The target was a bacterial acyltransferase.

Target sequence: MYYSKDELNEMGIKFGRNVQIHRSVLFFGNNIQIGSDVRIDCYSVITSNEPIVLGNNIHIGAGVHIFGTGGVEINSFCNLSSRCSIFTTSDDYSEGYLTNPTIPDAFKKVSIAPVKLEKQVIVGCGSVIMPGVTLGMGAAVGALSFVNTDIPEFTIVAGTPTRKIGKRNQNRLLEMEEKFNLQKKNQLD

Starting nanobody, numbered sequentially along the chain: QVQLQESGGGLVQAGGSLRLSCAASGRTSSIGAMGWFRQAPGKEREFVAAIRFIGGKTYDADSVKGRFAISRDNAKNTVYLQMNSLKPEDTAVYYCAASRVINRLSEEDVYDYWGQGTQVTVSS

Computed backbone of the complex, before any changes:
Amino acid sequence: MYYSKDELNEMGIKFGRNVQIHRSVLFFGNNIQIGSDVRIDCYSVITSNEPIVLGNNIHIGAGVHIFGTGGVEINSFCNLSSRCSIFTTSDDYSEGYLTNPTIPDAFKKVSIAPVKLEKQVIVGCGSVIMPGVTLGMGAAVGALSFVNTDIPEFTIVAGTPTRKIGKRNQNRLLEMEEKFNLQKKNQLD
Amino acid sequence: QVQLQESGGGLVQAGGSLRLSCAASGRTSSIGAMGWFRQAPGKEREFVAAIRFIGGKTYDADSVKGRFAISRDNAKNTVYLQMNSLKPEDTAVYYCAASRVINRLSEEDVYDYWGQGTQVTVSS
């Protein structure tokens, strides 16, 4: 059901302890570094050229698309729910340029920009994150949202495009993370 | 949301050297690249050099290749432009700029944030 450690090594993917990646996950490129306690569910697609870096304690839901040509950093404790998409490239379709990968670069205007999720970010199912966006620590994105701007830390947003709809309880979240880290440290020793 | 502050400009004799600095502050986590542009009196602003934050690749305009070097302090959001073998035609206001993108860095329109500029004057 999951890729074995040997299979991941043969693919050239770097990973830590307790990594579960469903065998249906497709990798295009291998500039990928994964920490520990990471789960990537079925039918997800990960494209790399610039580095894709995942921290620890991360969940990538089913059918998630990480089109990470421009680089993607997902820090610890992030959760990408089912069918989210991250884009790091964008065609300029507003200025009269042609689009899509079947067209030579001479006729297109493509921007490439990385995406970064700080720690403790949750992205609701079906949401889309555009090139160059940073989601601040503890940011939360409601389902079916279009994220084309940076999201401030501990802010809850939703919509197409997103609007602020609330704040996360910052103190409780950081307290729970610290408590988890202490408990985990004791178990490893 | 990103603020850029240039420093290090001034008057220098031809053949001399000068080092420009640009410090970025504010929401700097989404910066993909930083660069330098310059504008001489009566001329359009032109690309000088850029550095990509991921991987550290640098880009130089042909007019300054071999004489100017852009670099970055990895621990800080600060970039430097080392300018050597200065010529009178290098006289310009030098602008620091930052972009979310990591490609097309010689193109002015990909830069989202700009500094106020610093004057460099090269005398004969």

All structures and binding outcomes here were predicted by computation, and none came from an experiment.

## Step 1: Asn103

The first replacement was threonine in place of the binder's Asn103, in CDR3. The asparagine hydrogen-bonded to the backbone of target Val110 and Ile112 and lay against Ser111 and Ile112. The variant was predicted to bind worse and was dropped. It could not be placed confidently on the target. A short, branched side chain probably could not reproduce the amide's hydrogen bonds.

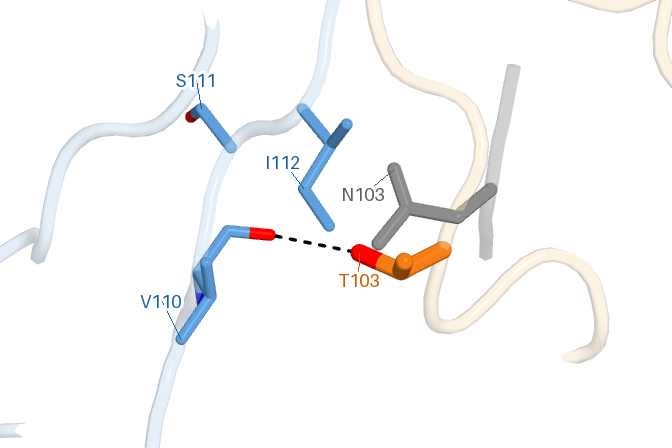
Threonine (orange) in place of Asn103 (gray), with target Val110, Ser111 and Ile112 (blue). Here and below, any dashes link polar atoms that lie close in one sampled model; the text follows the consensus of the predictions, so the two can differ.

## Step 2: Arg100 and Asn103

This step put asparagine in place of Arg100 and glycine in place of Asn103. In CDR3, Arg100 formed a salt bridge with target Asp150 and a hydrogen bond to the Gly132 backbone, while Asn103 held the target's Val110–Ile112 strand. The predicted binding outlook was negative, and the baseline stayed. No reliable pose emerged. Losing either the charge or the amide could have been responsible.

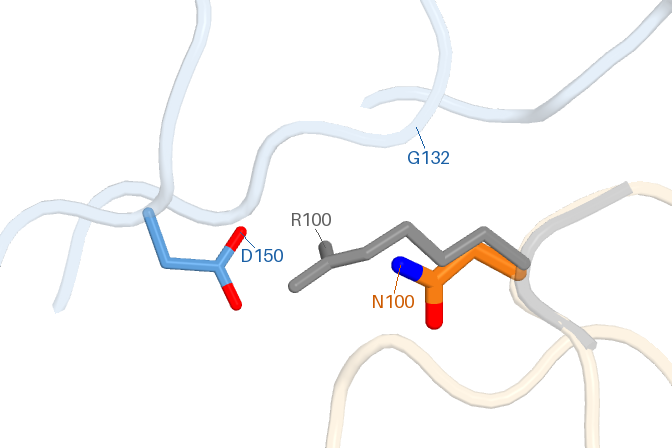
Asparagine in place of Arg100, overlaid on the baseline pose, with target Gly132 and Asp150.

## Step 3: Ile54 and Glu108

Leucine went in place of Ile54 in CDR2, and proline in place of Glu108 in CDR3. Ile54 rested on target Pro51 and Pro114, whereas Glu108 had no lasting contact. The pair seemed highly favorable to predicted binding and became the baseline.

Leu54 sat against target Pro51 and Gly71, and Pro108 made no steady contact. The binder's Arg52 gained packing against target Glu50, and its Lys57 a salt bridge to the same residue, while its Asp109 lost one to target Lys109. Leucine may have fitted this patch better, or proline may have stiffened the loop; the two were not separated.

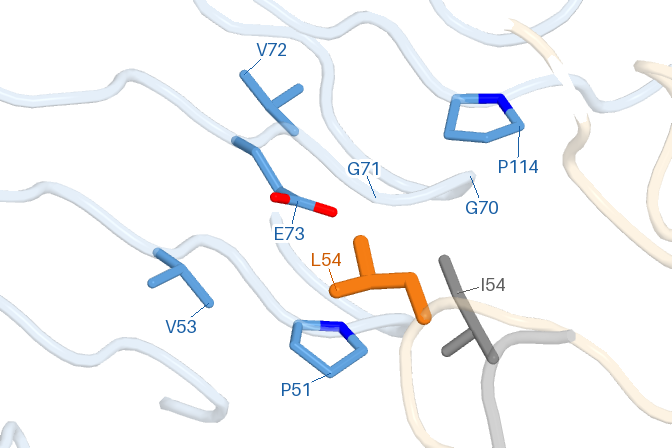
Leucine in place of Ile54, with target Pro51, Gly71, Pro114 and nearby residues.

## Step 4: Asn103

Serine was tried in place of Asn103, the binder's link to the backbone of target Val110 and Ile112. Set against the baseline, the variant was a far weaker binder in the prediction and was discarded. Its position on the target was uncertain. As with threonine, a hydroxyl appeared to be a poor substitute for a longer amide that can both donate and accept hydrogen bonds.

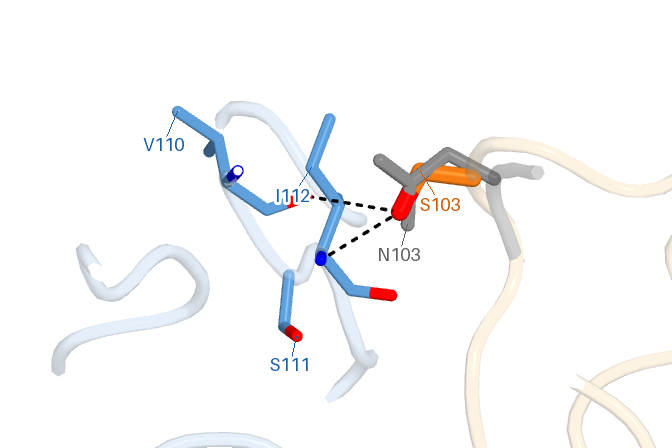
Serine in place of Asn103, with target Val110, Ser111 and Ile112.

## Step 5: Ser30 and Arg100

Aspartate went in place of both Ser30, in CDR1, and Arg100. The serine hydrogen-bonded to target Asp150, and the arginine engaged both Asp150 and the Gly132 backbone. With these in place, the binder was expected to bind much worse, and neither was kept. No convincing complex was found. Two new negative charges beside the target's aspartate would probably have turned attraction into repulsion.

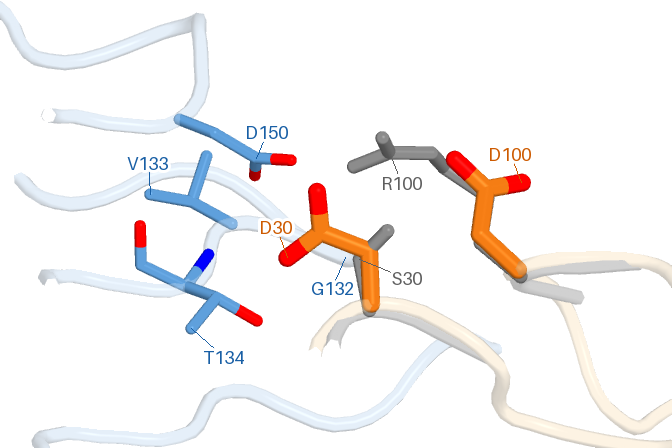
Aspartate in place of Ser30 and Arg100, overlaid on the baseline pose, with target Gly132, Val133, Thr134 and Asp150.

## Step 6: Ser29 and Leu54

The replacements were threonine in place of Ser29 and aspartate in place of Leu54. Ser29, in CDR1, only grazed target Lys116, Glu118 and Thr134, while Leu54 leaned on Pro51 and Gly71. The computed verdict was strongly destabilizing for binding, so the baseline stood. The variant found no dependable pose. A carboxylate on a largely nonpolar patch near target Glu50 and Glu73 was the likelier culprit, though it was not tested alone.

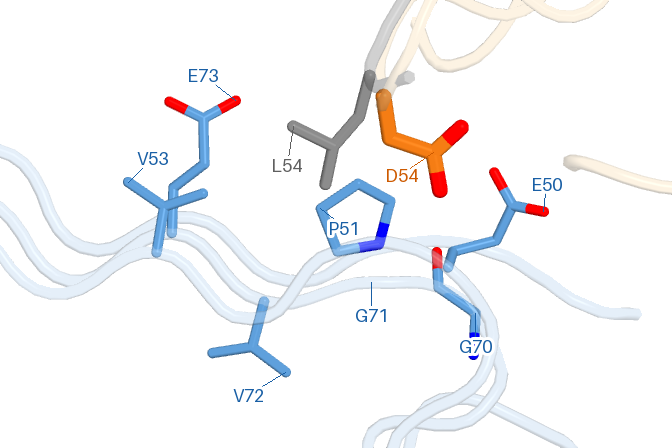
Aspartate in place of Leu54, overlaid on the baseline pose, with target Glu50, Pro51, Gly71, Glu73 and their neighbors.

## Step 7: Leu54 and Ile102

Phenylalanine went in place of Leu54, which touched target Pro51 and Gly71, and valine in place of Ile102. That CDR3 isoleucine packed against target Glu50, Gly70, Ile112 and Pro114 and shared a backbone hydrogen bond with Ile112. The variant was dropped, with much worse predicted binding. Its placement was unresolved. The rigid ring may have fitted poorly, the smaller valine may have left a gap, or both.

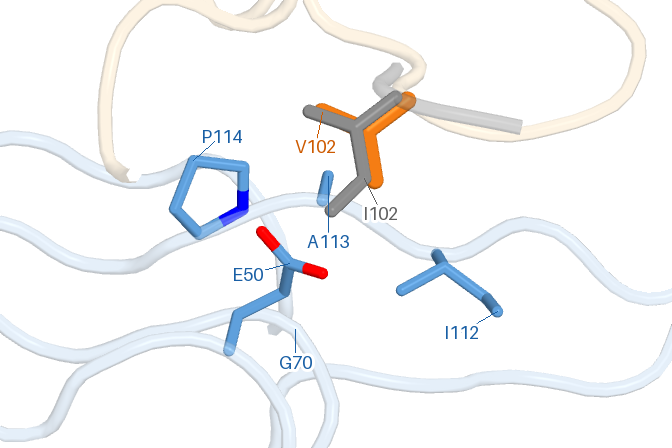
Valine in place of Ile102, overlaid on the baseline pose, with target Glu50, Gly70, Ile112, Ala113 and Pro114.

## Step 8: Val101 and Asn103

This step put isoleucine in place of Val101 and phenylalanine in place of Asn103. Val101, in CDR3, brushed target Ser111, Ile112 and Ala113, and Asn103 bonded to the same strand's backbone. The outlook for predicted binding was sharply negative, and both were set aside. No trustworthy pose resulted. Phenylalanine's side chain cannot make the amide's hydrogen bonds, which could explain the loss, but isoleucine's share was unknown.

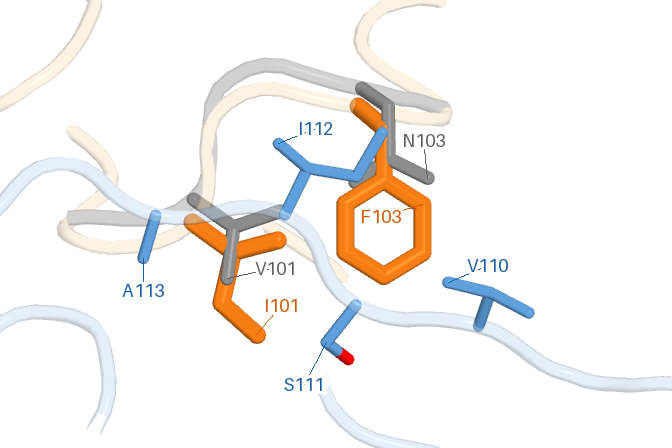
Isoleucine in place of Val101 and phenylalanine in place of Asn103, overlaid on the baseline pose, with target Val110 to Ala113.

## Step 9: Val101

Leucine was tried in place of Val101, which lay only loosely against target Ser111, Ile112 and Ala113. It seemed favorable to modelled binding and joined the baseline. Leu101 packed against target Ser111, although the binder's Lys57 lost its salt bridge to Glu50. The longer nonpolar side chain probably reached a surface that valine had fallen short of.

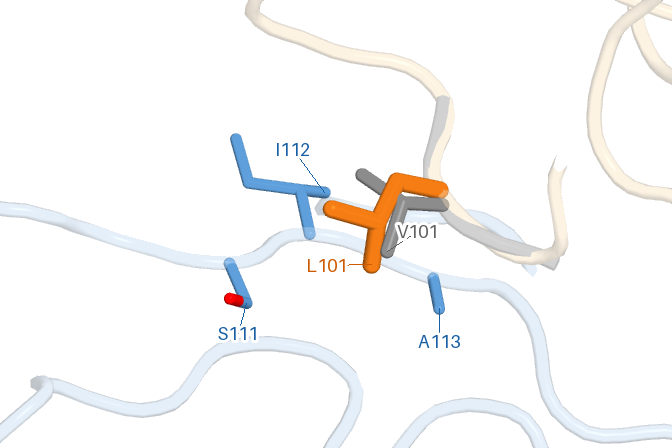
Leucine in place of Val101, with target Ser111, Ile112 and Ala113.

## Step 10: Leu54

Methionine went in place of Leu54, which by now contacted target Pro51, Gly71 and Glu73. The variant was predicted to be about as good a binder as the baseline, and leucine stayed. Met54 kept those contacts and added target Val72. A flexible nonpolar chain of similar size apparently served equally well, with no clear benefit from the extra reach.

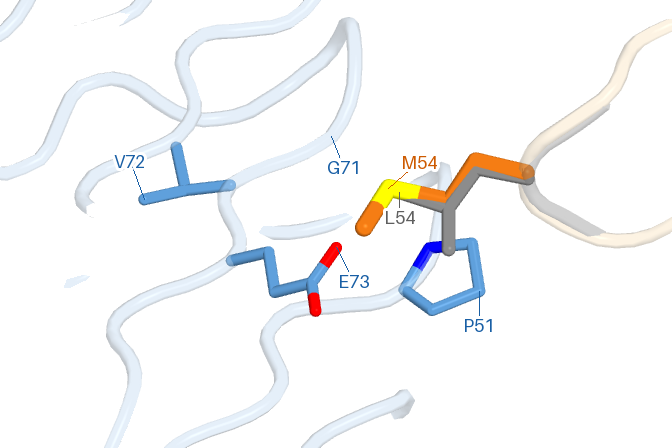
Methionine in place of Leu54, with target Pro51, Gly71, Val72 and Glu73.

## Step 11: Gly32 and Leu54

The replacements were tyrosine in place of Gly32 and histidine in place of Leu54. Gly32, in CDR1, skimmed target Pro114, and Leu54 covered Pro51, Gly71 and Glu73. With both present, the binder was expected to bind far worse, so the baseline held.

Tyr32 lay against target Pro114, but His54 had no stable contact. The binder's Ser30 lost a hydrogen bond to target Thr134 and its Arg52 lost packing on Glu50, while its Asp109 regained the salt bridge to target Lys109. The polar histidine may have suited the patch poorly, or the bulky tyrosine may have shifted the loops.

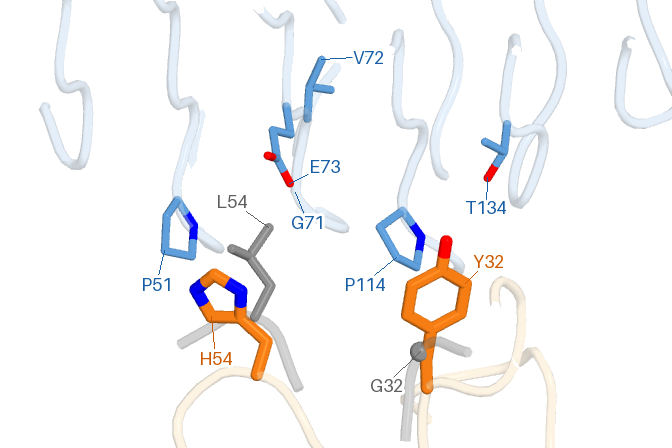
Tyrosine in place of Gly32 and histidine in place of Leu54, with target Pro51, Gly71, Glu73, Pro114 and nearby residues.

## Step 12: Arg100

Tyrosine was tried in place of Arg100, the partner of target Asp150 and the Gly132 backbone. The replacement was computed to be strongly destabilizing for binding and was rejected. The variant could not be positioned with confidence. A neutral ring offered no countercharge to Asp150, which suggested that positive charge mattered here.

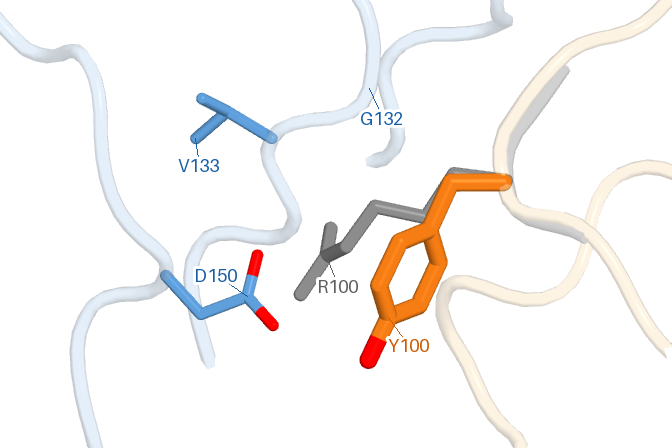
Tyrosine in place of Arg100, overlaid on the baseline pose, with target Gly132, Val133 and Asp150.

## Step 13: Ser29 and Gly55

Arginine went in place of Ser29, and phenylalanine in place of Gly55 in CDR2. Both old residues made only glancing contact, Ser29 with target Lys116, Glu118 and Thr134, and Gly55 with Glu50 and Pro51. The variant was predicted to bind far worse and was dropped.

Arg29 merely brushed target Lys116 and Thr134. Phe55 settled on Pro51, but the binder's Leu54 lost that contact, its Arg52 no longer packed against Glu50, and its Ser30 lost the bond to Thr134. The ring may have displaced Leu54, although arginine could also have contributed.

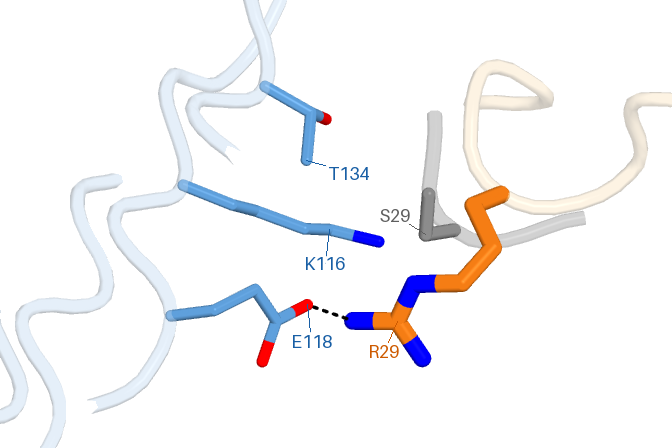
Arginine in place of Ser29, with target Lys116, Glu118 and Thr134.

## Step 14: Arg52 and Ser106

This step put isoleucine in place of Arg52 and glycine in place of Ser106. Arg52, in CDR2, packed against target Glu50 and formed a salt bridge with it, while Ser106, in CDR3, had no regular contact. The predicted outlook was positive, and the pair entered the baseline. Neither new residue touched the target consistently, so the contacts did not explain the gain. The Arg52 salt bridge appeared dispensable.

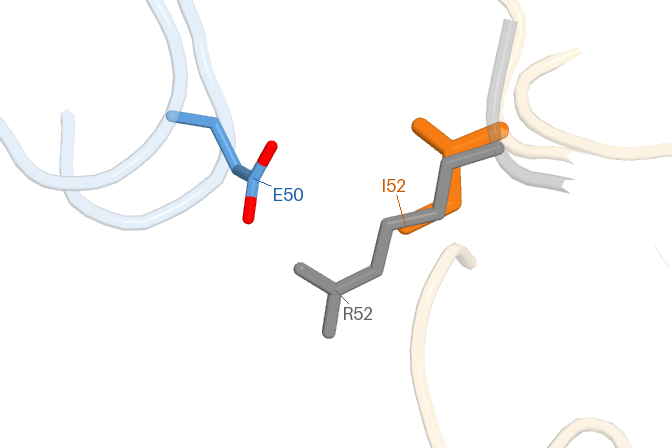
Isoleucine in place of Arg52, with target Glu50.

## Step 15: Arg100

Lysine went in place of Arg100, which still bonded to target Asp150 and the Gly132 backbone. It seemed to make little difference to predicted binding, and arginine was retained. Lys100 only lightly touched target Ile112, Ala113, Pro114, Gly132 and Asp150. A positive charge in this area may therefore have mattered more than arginine's particular bonds.

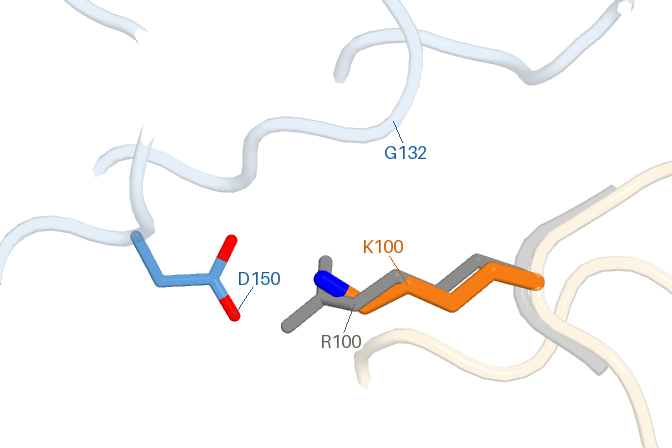
Lysine in place of Arg100, with target Gly132 and Asp150.

## Step 16: Leu54 and Leu101

The replacements were serine in place of Leu54, which lay on target Pro51, Gly71 and Glu73, and tyrosine in place of Leu101, which lay on Ser111. Against the baseline, the variant was modelled as a much weaker binder and was not kept. It had no well-defined pose. Serine probably gave up nonpolar packing and tyrosine may have been too bulky, but their effects could not be told apart.

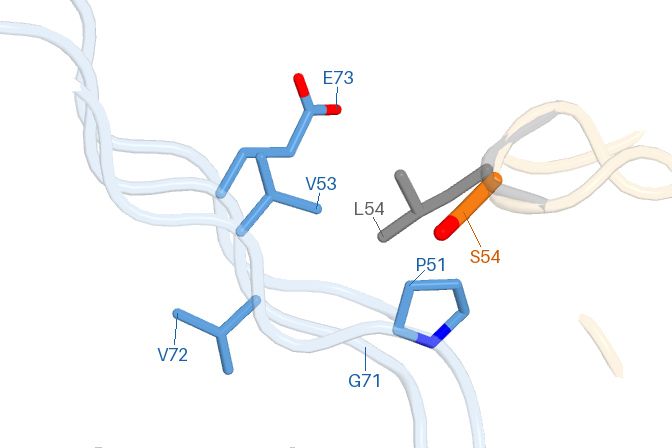
Serine in place of Leu54, overlaid on the baseline pose, with target Pro51, Val53, Gly71, Val72 and Glu73.

## Step 17: Leu54

Asparagine was tried in place of Leu54, again on the patch formed by target Pro51, Gly71 and Glu73. With it, the binder was expected to bind far worse, and leucine remained. Asn54 kept only the Pro51 contact. Because asparagine resembles leucine in shape, this single replacement suggested that the site needed nonpolar character.

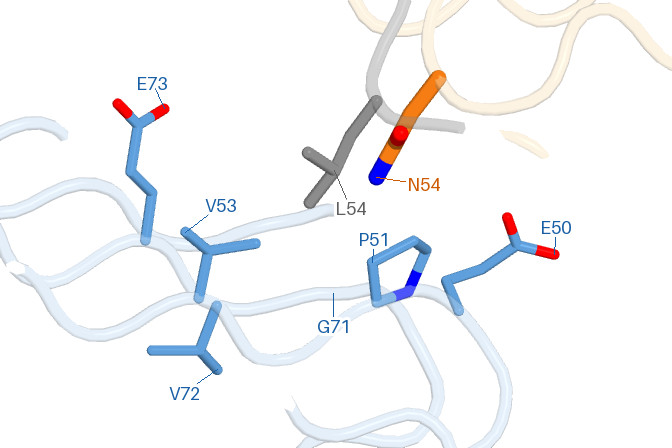
Asparagine in place of Leu54, with target Pro51, Gly71, Glu73 and surrounding residues.

## Step 18: Leu101 and Arg104

Serine went in place of Leu101, which touched target Ser111, and glycine in place of Arg104. This CDR3 arginine hydrogen-bonded to target Ser111 and the Val110 backbone, and packed against Lys109 despite their like charges. The computed verdict was destabilizing for binding, so the baseline was unchanged. Ser101 only skimmed target Ser111 to Ala113, and Gly104 had no steady contact. The lost packing and hydrogen bonds probably outweighed any relief from repulsion.

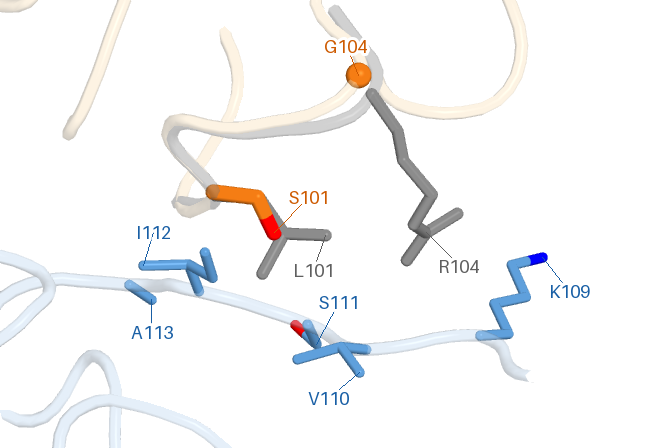
Serine in place of Leu101 and glycine in place of Arg104, with target Lys109 to Ala113.

## The final design

The best design came from step 14 and carried Ile52, Leu54, Leu101, Gly106 and Pro108. It was predicted to bind far better than the starting nanobody, with moderate confidence in the modelled interface.

Final sequence: QVQLQESGGGLVQAGGSLRLSCAASGRTSSIGAMGWFRQAPGKEREFVAAIIFLGGKTYDADSVKGRFAISRDNAKNTVYLQMNSLKPEDTAVYYCAASRLINRLGEPDVYDYWGQGTQVTVSS

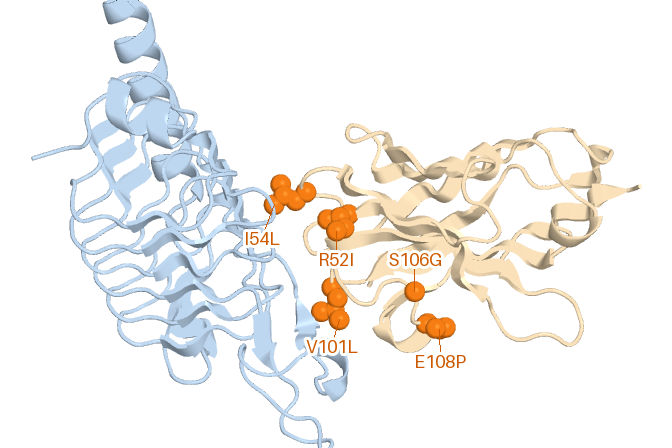
The final complex, with the target pale blue, the binder pale orange and side chains that differed from the start as orange spheres.

## What the target wanted

The predictions favored a CDR3 laid along the target's Lys109–Ile112 stretch. They preferred leucine to valine at binder position 101, against target Ser111, and asparagine at 103, bonding to the Val110 and Ile112 backbone. Ile102 supplied packing and a backbone hydrogen bond, and Arg104 added packing and further bonds, though neither was replaced alone. Position 100 called for a positive charge near target Asp150, from arginine or lysine.

In CDR2, the predictions favored leucine or methionine at 54, over target Pro51, Gly71 and Glu73. The binder's Lys57 paired with target Glu50 in the final model, although that bridge came and went.

The clearest things to avoid were small hydroxyl side chains at 103, tyrosine at 100 and asparagine at 54. Acidic residues facing target Asp150, other polar residues at 54, and aromatic rings at 32, 54, 55, 101 or 103 also fared poorly in the predictions, but were seen only in paired replacements.